Target, an Enterococcus NTP pyrophosphohydrolase or one domain of it: METRDISYTLNGVTIKVRSCGFLINDEMILVHKKKYDDFYALVGGNVKLGESTEEAIHREFGEELNISIEIKQLIWVVENFYTYDSKKVHEFMFVYLIDSNNELPTETFEMNSNIFSWFSKS

Starting binder, a nanobody (VHH) numbered sequentially along its chain: EVQLVESGGGVVQPGGSLRLSCAASGSISGINFMAWYRQAPGKQRELVALISISGFAYSADSVKGRFTISRVNAKDTVYLQMNSLRPEDTALYYCYMVQQEGRRLEPYWGQGTLVTVSS

The predicted pose of the binder on its target:
């Protein structure tokens, strides 16, 4: 089966859809970065062709953290404009308030080539 | 590149009210949430409330029903209305902002404003 991210370039602009989880645990917000990136982001990833944004967030948390989640509500849909690898990106971000069905470490940890940490931890 | 300036702290009697303000300036993105944290002497800093740019709000159980967070996006300003204040609400209150800057999620802290609830 062929699975592709929603990623389409027209007139020098790449359109993407990202689904993210807003997880608050012990008054901290879960964030991640890929092992070789120098920045953190909300946990999530690109939505695939034919996949709903809810399916995507369940899949991403399963893949990256080996956990299941409960979606509580869609808290916002935003447009994120940036340049990456010399291409302009127009990204639609779906952000869901979620709970984890599994316990997570309370300190910075690594799993599946991602480093996970907690804002607002200093 | 973001600066957060709190105001509105002070001394108030138990049962009183205060309204805190925090103005953000600098390079503000359209993708952010702002929050209030507090730290009482000898205690860990704790989340009080947060609000996203789209208006989604969350409050800690300890302040639900007494504190209300709101924001005015045209001013990049967040407010905390504190009612029915108790001595245990005495703390240094910090403005906090997290915004999406391209692919990056960046946190920012204010310097804090002191709230003292005492007779």

The site lies largely on the target's strands, where F22, I29, I75, W76, V78 and F119 offer nonpolar surface to the binder's CDRs. The binder's CDR3 also reaches target Y82, Y84 and the acidic and aromatic stretch from D37 to L42, while its framework meets target E27 and S120. All structures and binding effects described here are computed, not measured. Each step is compared with the baseline, the best design up to that point.

## Step 1: R103Y+L105V

The predicted binding outlook for R103Y+L105V is negative. In CDR3, Y103 still lies against target F39, Y82 and Y84, but lacks arginine's salt bridge to D37 and hydrogen bond to Y84. The shorter V105 keeps its backbone hydrogen bond with target Y40 but no longer reaches L42. Either edit could be responsible.

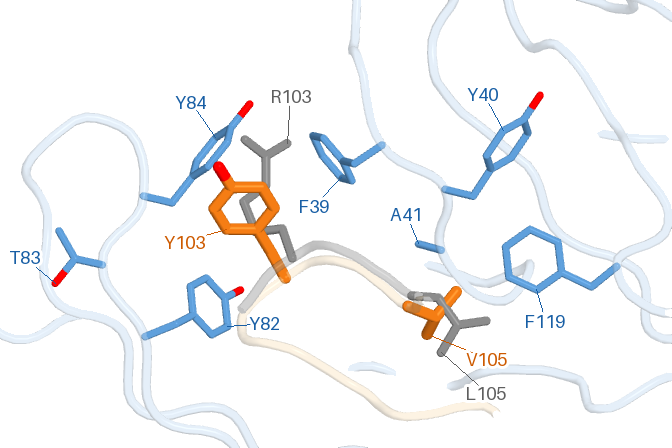
R103Y+L105V near target F39, Y40, Y82, Y84 and F119, with old side chains gray, new ones orange and target residues blue. Only one of the repeated predictions is pictured each time, with dashes for its possible hydrogen bonds; the text follows the consensus of the predictions, so the two can differ.

## Step 2: R104E

All told, the R104E variant is predicted to bind much more weakly. Binder R104 forms a salt bridge with target D38 and a hydrogen bond to its backbone. Glutamate loses both, retaining only contact with F39. Placing a negative charge beside an acidic loop probably adds to the cost.

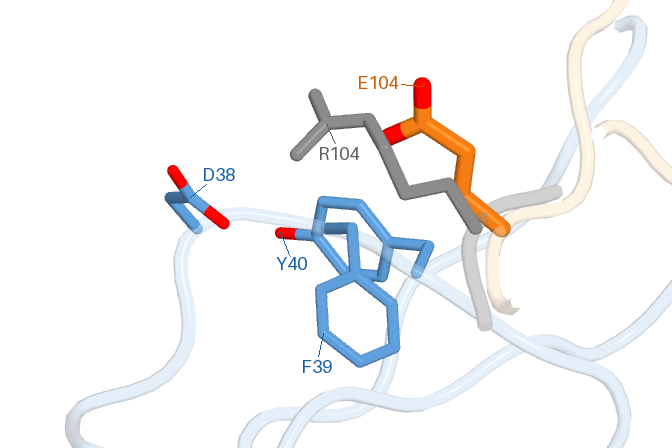
R104E beside target D38, F39 and Y40.

## Step 3: F56W+R103M+R104F

For the F56W+R103M+R104F variant, the modelled strength of binding shrinks. In CDR2, W56 touches target I75 and L97 just as phenylalanine does. M103 and F104 preserve the contacts with the target's aromatic rings but forfeit the salt bridges to D37 and D38, which suggests that nonpolar contact alone is insufficient here.

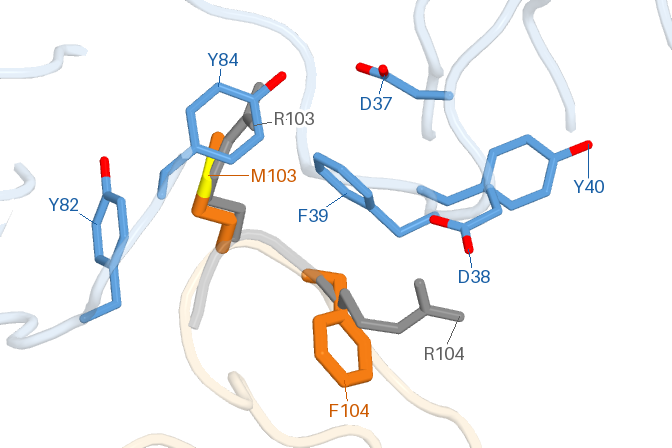
R103M+R104F among target D37, D38, F39, Y82 and Y84.

## Step 4: R103H

R103H has an unfavorable computed outlook. Histidine stays against target F39, Y82 and Y84 but bonds to neither D37 nor Y84. This edit isolates position 103, where arginine's long, charged side chain seems to offer more than a short, mostly neutral ring.

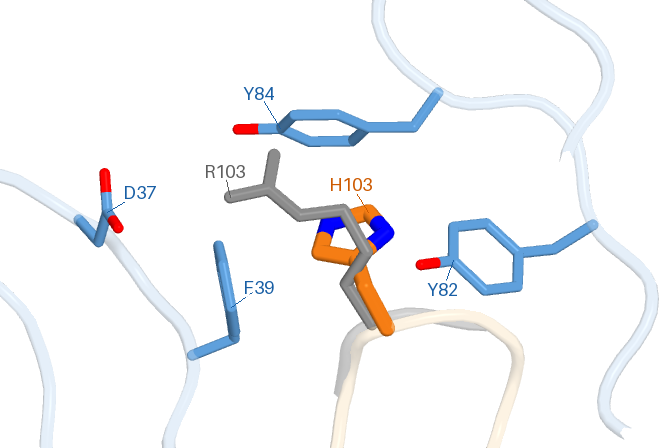
R103H with target D37, F39, Y82 and Y84.

## Step 5: V98L

Overall, the V98L variant is expected to bind more strongly, and it becomes the baseline. This CDR3 position contacts target F119 before and after, and the larger leucine may fill the nonpolar space better. Nearby, binder F33 trades target I29 for W76, and L105 loses F119, so the contacts give no simple account of the gain.

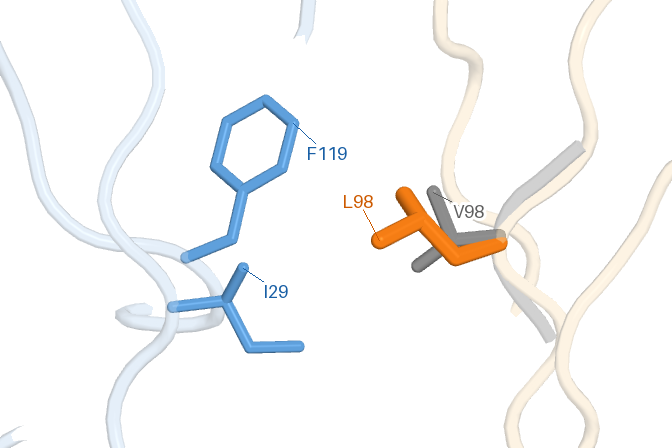
V98L next to target I29 and F119.

## Step 6: I31V+G102Y+R104K

With I31V+G102Y+R104K, predicted binding falls sharply, and the complex cannot be modelled reliably. In the baseline, I31 of CDR1 rests on target W76, V78 and N80, the backbone of G102 bonds to N80, and R104 holds D38. Valine shortens a contact, tyrosine restricts a flexible backbone, and lysine offers fewer hydrogen bond donors, but these effects cannot be separated.

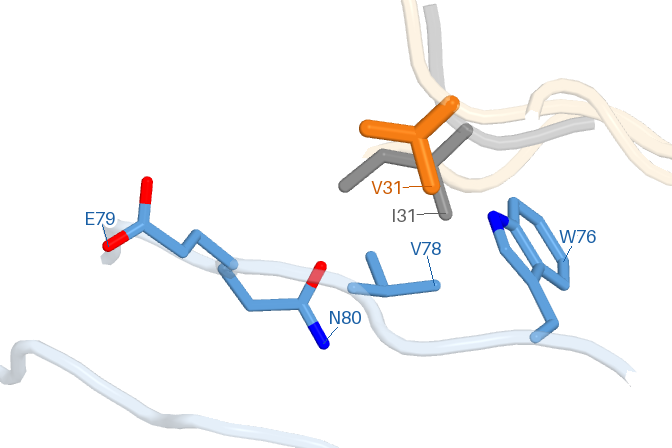
I31V near target W76, V78, E79 and N80.

## Step 7: F56W+P107E

The predicted outlook for F56W+P107E is positive, and both edits carry forward. W56 keeps target I75 and L97, gives up F22 and gains a hydrogen bond to Q73. In CDR3, E107 keeps proline's contact with target F119 and adds a hydrogen bond to the backbone of S120. Framework Y37 also bonds to the backbone of target E27. The new polar contacts plausibly help, though neither edit can be credited alone.

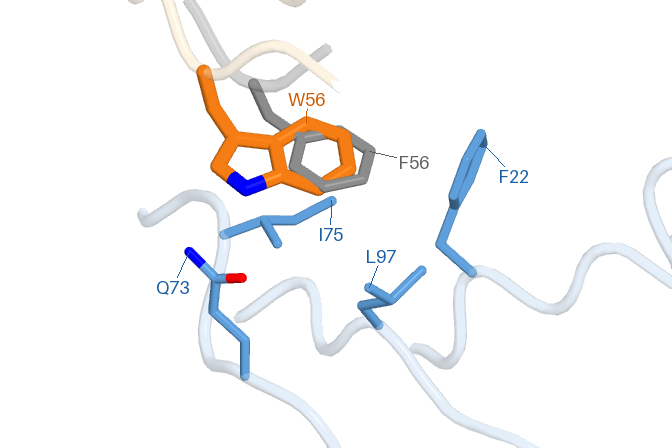
F56W with target F22, Q73, I75 and L97.

## Step 8: I53S

On balance, the I53S variant is predicted to bind about as well as the baseline, which is retained. Serine at this CDR2 position only grazes target W76, where isoleucine makes firm contact, but neighboring binder S54 gains a hydrogen bond to W76. The two changes may offset each other.

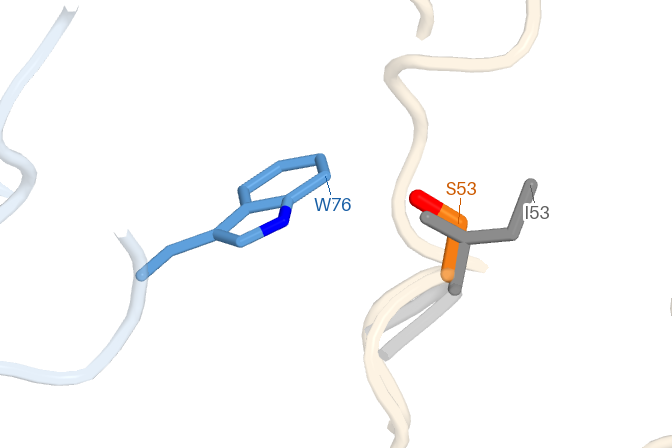
I53S beside target W76.

## Step 9: L98D

For the L98D variant, the computed strength of binding drops steeply. Binder L98 sits against target I29 and F119, whereas aspartate loses I29 and scarcely reaches F119. A carboxylate is costly to strip of water in such nonpolar surroundings. Binder I31 also loses target W76, V78 and N80, suggesting a wider disturbance.

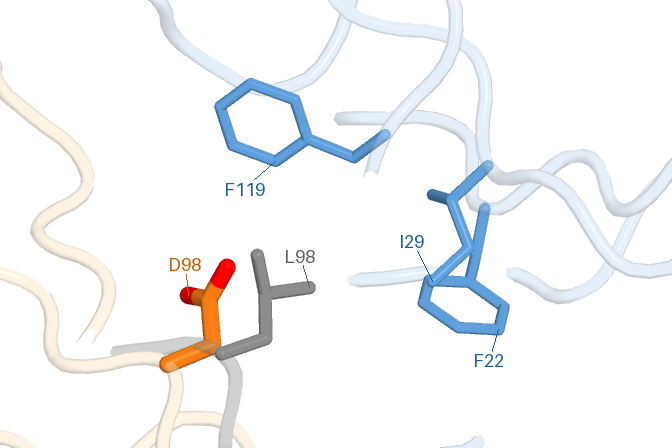
L98D among target F22, I29 and F119.

## Step 10: W56Y

The modelled outlook for W56Y is negative. Tyrosine still touches target Q73 and I75, but loses the hydrogen bond to Q73 and the contact with L97. In this baseline, the larger indole apparently spans the patch better.

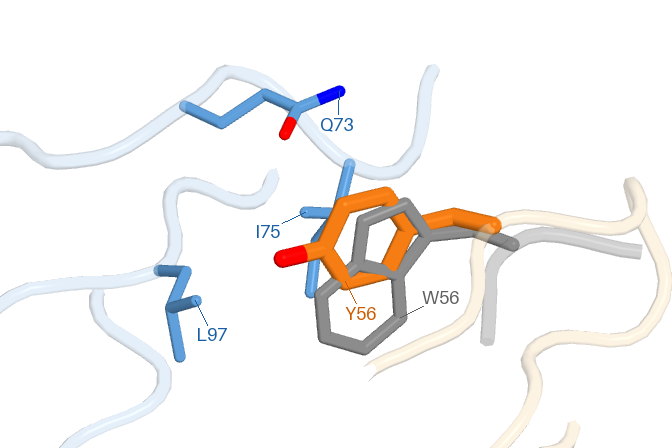
W56Y with target Q73, I75 and L97.

## Step 11: F33R+Y96N+L105F

All told, the F33R+Y96N+L105F variant is expected to bind far more weakly, and no dependable placement emerges. In the baseline, binder F33 covers target F22, I75 and W76, Y96 meets I29 and S120, and L105 fits against A41, L42 and F119. Charge at 33, lost ring surface at 96 or crowding at 105 could each be to blame.

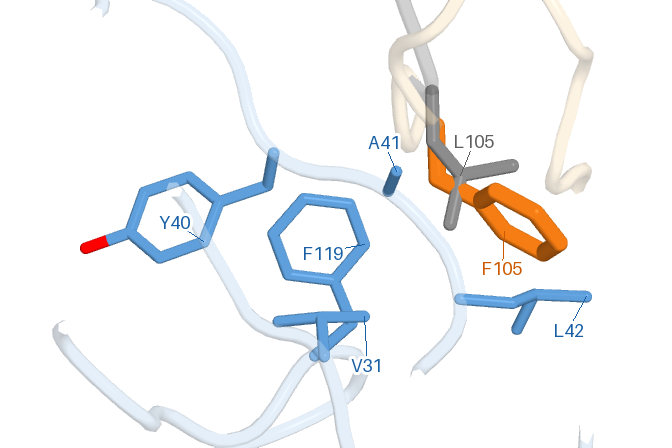
L105F laid onto the earlier design's pose, near target V31, Y40, A41, L42 and F119.

## Step 12: W56G

With W56G, the predicted strength of binding declines. Glycine loses target Q73 and L97 and merely brushes I75. Binder S52 gains a hydrogen bond to the backbone of target I75, and the backbone of A57 bonds to Q73, but these apparently do not make up for the missing ring.

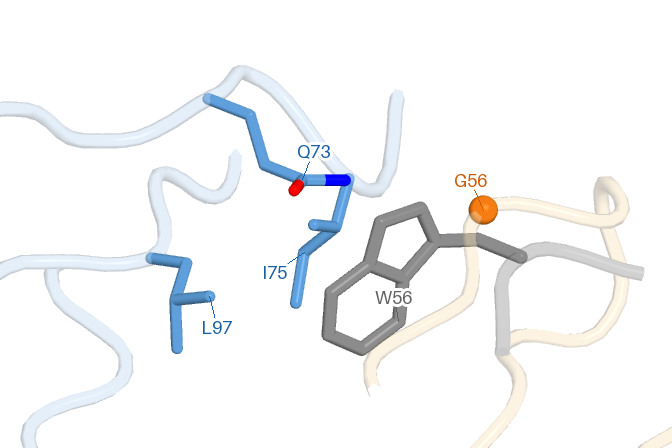
W56G near target Q73, I75 and L97.

## Step 13: L50Q

The computed outlook for L50Q is strongly negative. L50 of CDR2 lies against target F22, while glutamine makes only marginal contact with F22 and I24. Binder L47 loses I24 as well. A polar amide probably finds no partner on this hydrophobic patch.

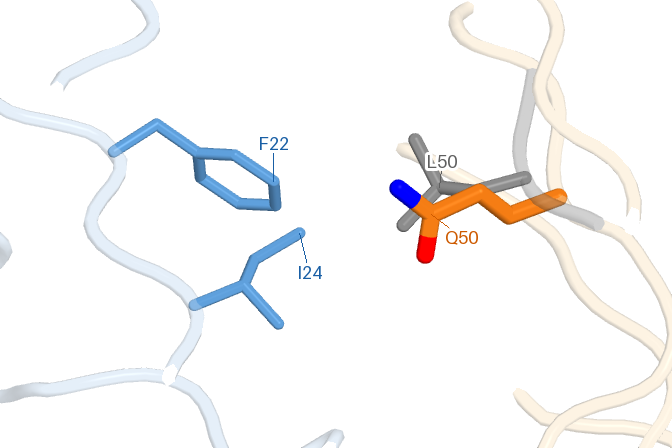
L50Q beside target F22 and I24.

## Step 14: I31Y

Overall, the I31Y variant is predicted to bind much more weakly. Tyrosine keeps target W76 and V78 and loses N80. That small change hardly explains so large a drop, though the bulky ring may fit poorly where a compact aliphatic side chain sits comfortably.

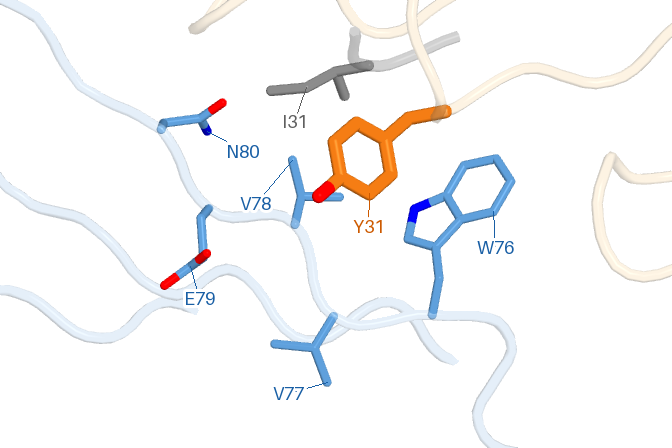
I31Y along target W76 to N80.

## Step 15: L50D+Q100M+L105R

For the L50D+Q100M+L105R variant, expected binding shrinks greatly, and its position on the target is uncertain. Charges replace the binder leucines that face target F22 and the A41, L42 and F119 cluster, while methionine replaces a glutamine touching target M93. Step 13 makes L50D a suspect, but no edit is isolated.

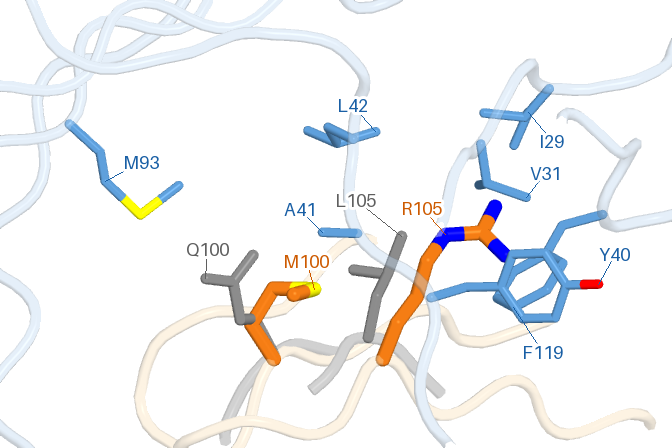
L105R+Q100M laid onto the earlier design's pose, near target Y40, A41, L42, M93 and F119.

## Step 16: G30V+S54F+R103W

G30V+S54F+R103W has an unfavorable predicted outlook. Binder position 30 remains at the fringe of target W76, and F54 adds V78 to serine's contact with W76. W103 adds target T83 but loses the hydrogen bond to Y84; arginine's salt bridge to D37 is already absent in this baseline. The added bulk brings no net benefit, and the loss of arginine may contribute, as in step 4.

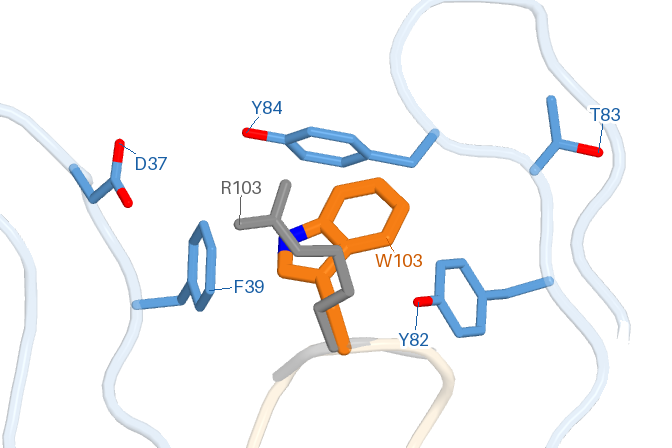
R103W with target D37, F39, Y82, T83 and Y84.

## Step 17: F33L+I53S+W56F

Taken together, F33L+I53S+W56F is predicted to bind more strongly, and it becomes the baseline. L33 keeps target F22 and W76 but releases I75, and S53 now hydrogen bonds to W76. F56 lies against target L74 and I75, giving up Q73 and L97. Framework Q44 gains hydrogen bonds to target D26, while I31 loses W76 and N80. Since I53S alone makes little difference in step 8, the gain may come from the other edits or from a joint resettling of the interface.

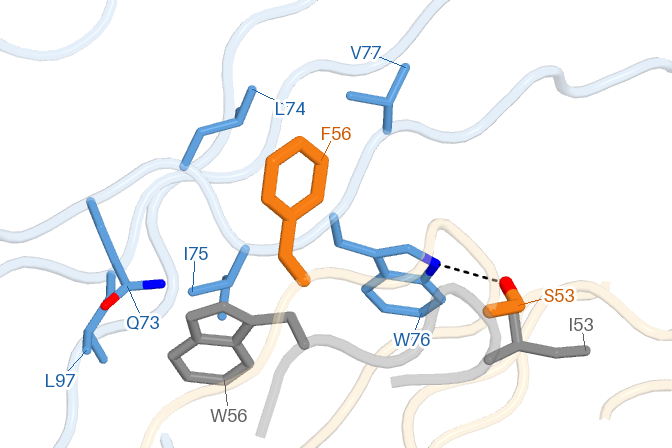
W56F+I53S near target Q73 to V77 and L97.

## Step 18: F56Y+Q100L

For the F56Y+Q100L variant, the modelled strength of binding persists roughly unchanged, and the baseline stays. Y56 touches target L74 and I75 as phenylalanine does. L100 only skims target W76, V78, N80 and M93, where glutamine rests against W76. The contrast with step 10 suggests that the effect of tyrosine at 56 depends on what it replaces and on its neighbors.

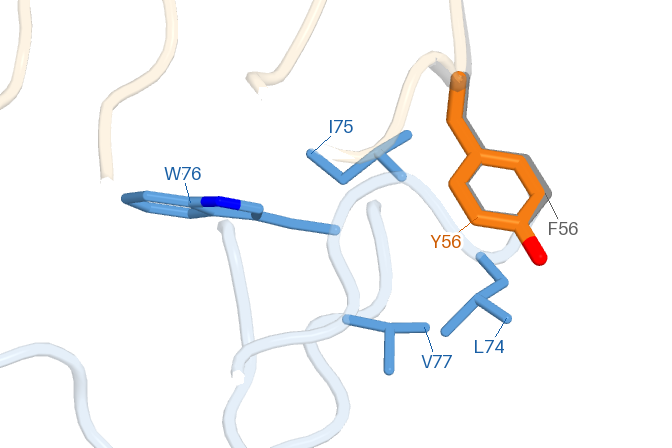
F56Y beside target L74, I75, W76 and V77.

## The resulting design

The best design is that of step 17, with a confidently modelled interface and predicted binding far stronger than at the start. It carries F33L+I53S+V98L+P107E, and position 56 is phenylalanine again.

Final sequence: EVQLVESGGGVVQPGGSLRLSCAASGSISGINLMAWYRQAPGKQRELVALISSSGFAYSADSVKGRFTISRVNAKDTVYLQMNSLRPEDTALYYCYMLQQEGRRLEEYWGQGTLVTVSS

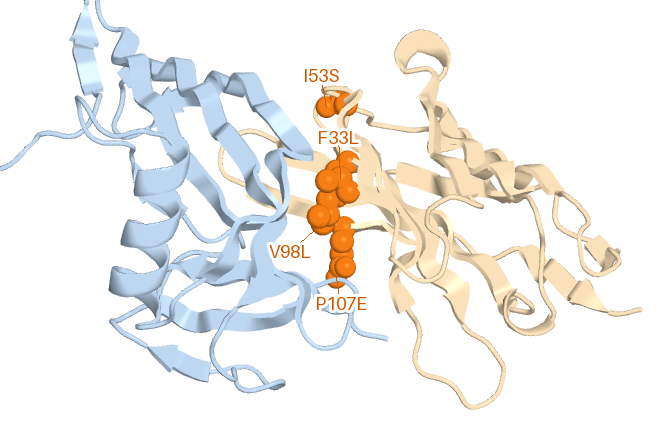
The final complex, with the target pale blue, the binder pale orange and side chains that differ from the start as orange spheres.

## What the target wants

The predictions favor aliphatic side chains against the target's nonpolar strands: leucine at binder 50 against F22, leucine at 98 against F119, and isoleucine at 31 against V78. Leucines at 33 and 105 fit this pattern, though neither position is tested alone. Position 56 favors an aromatic ring over target I75, with the choice of ring depending on context.

In CDR3, the predictions favor arginine at 104 to pair with target D38, and arginine at 103 among F39, Y82 and Y84. Binder S53 and E107 supply hydrogen bonds to target W76 and the S120 backbone, but improve the outlook only in combination with other edits.

The predictions most strongly disfavor an acid at 98 or 104, a polar side chain at 50, and tyrosine at 31.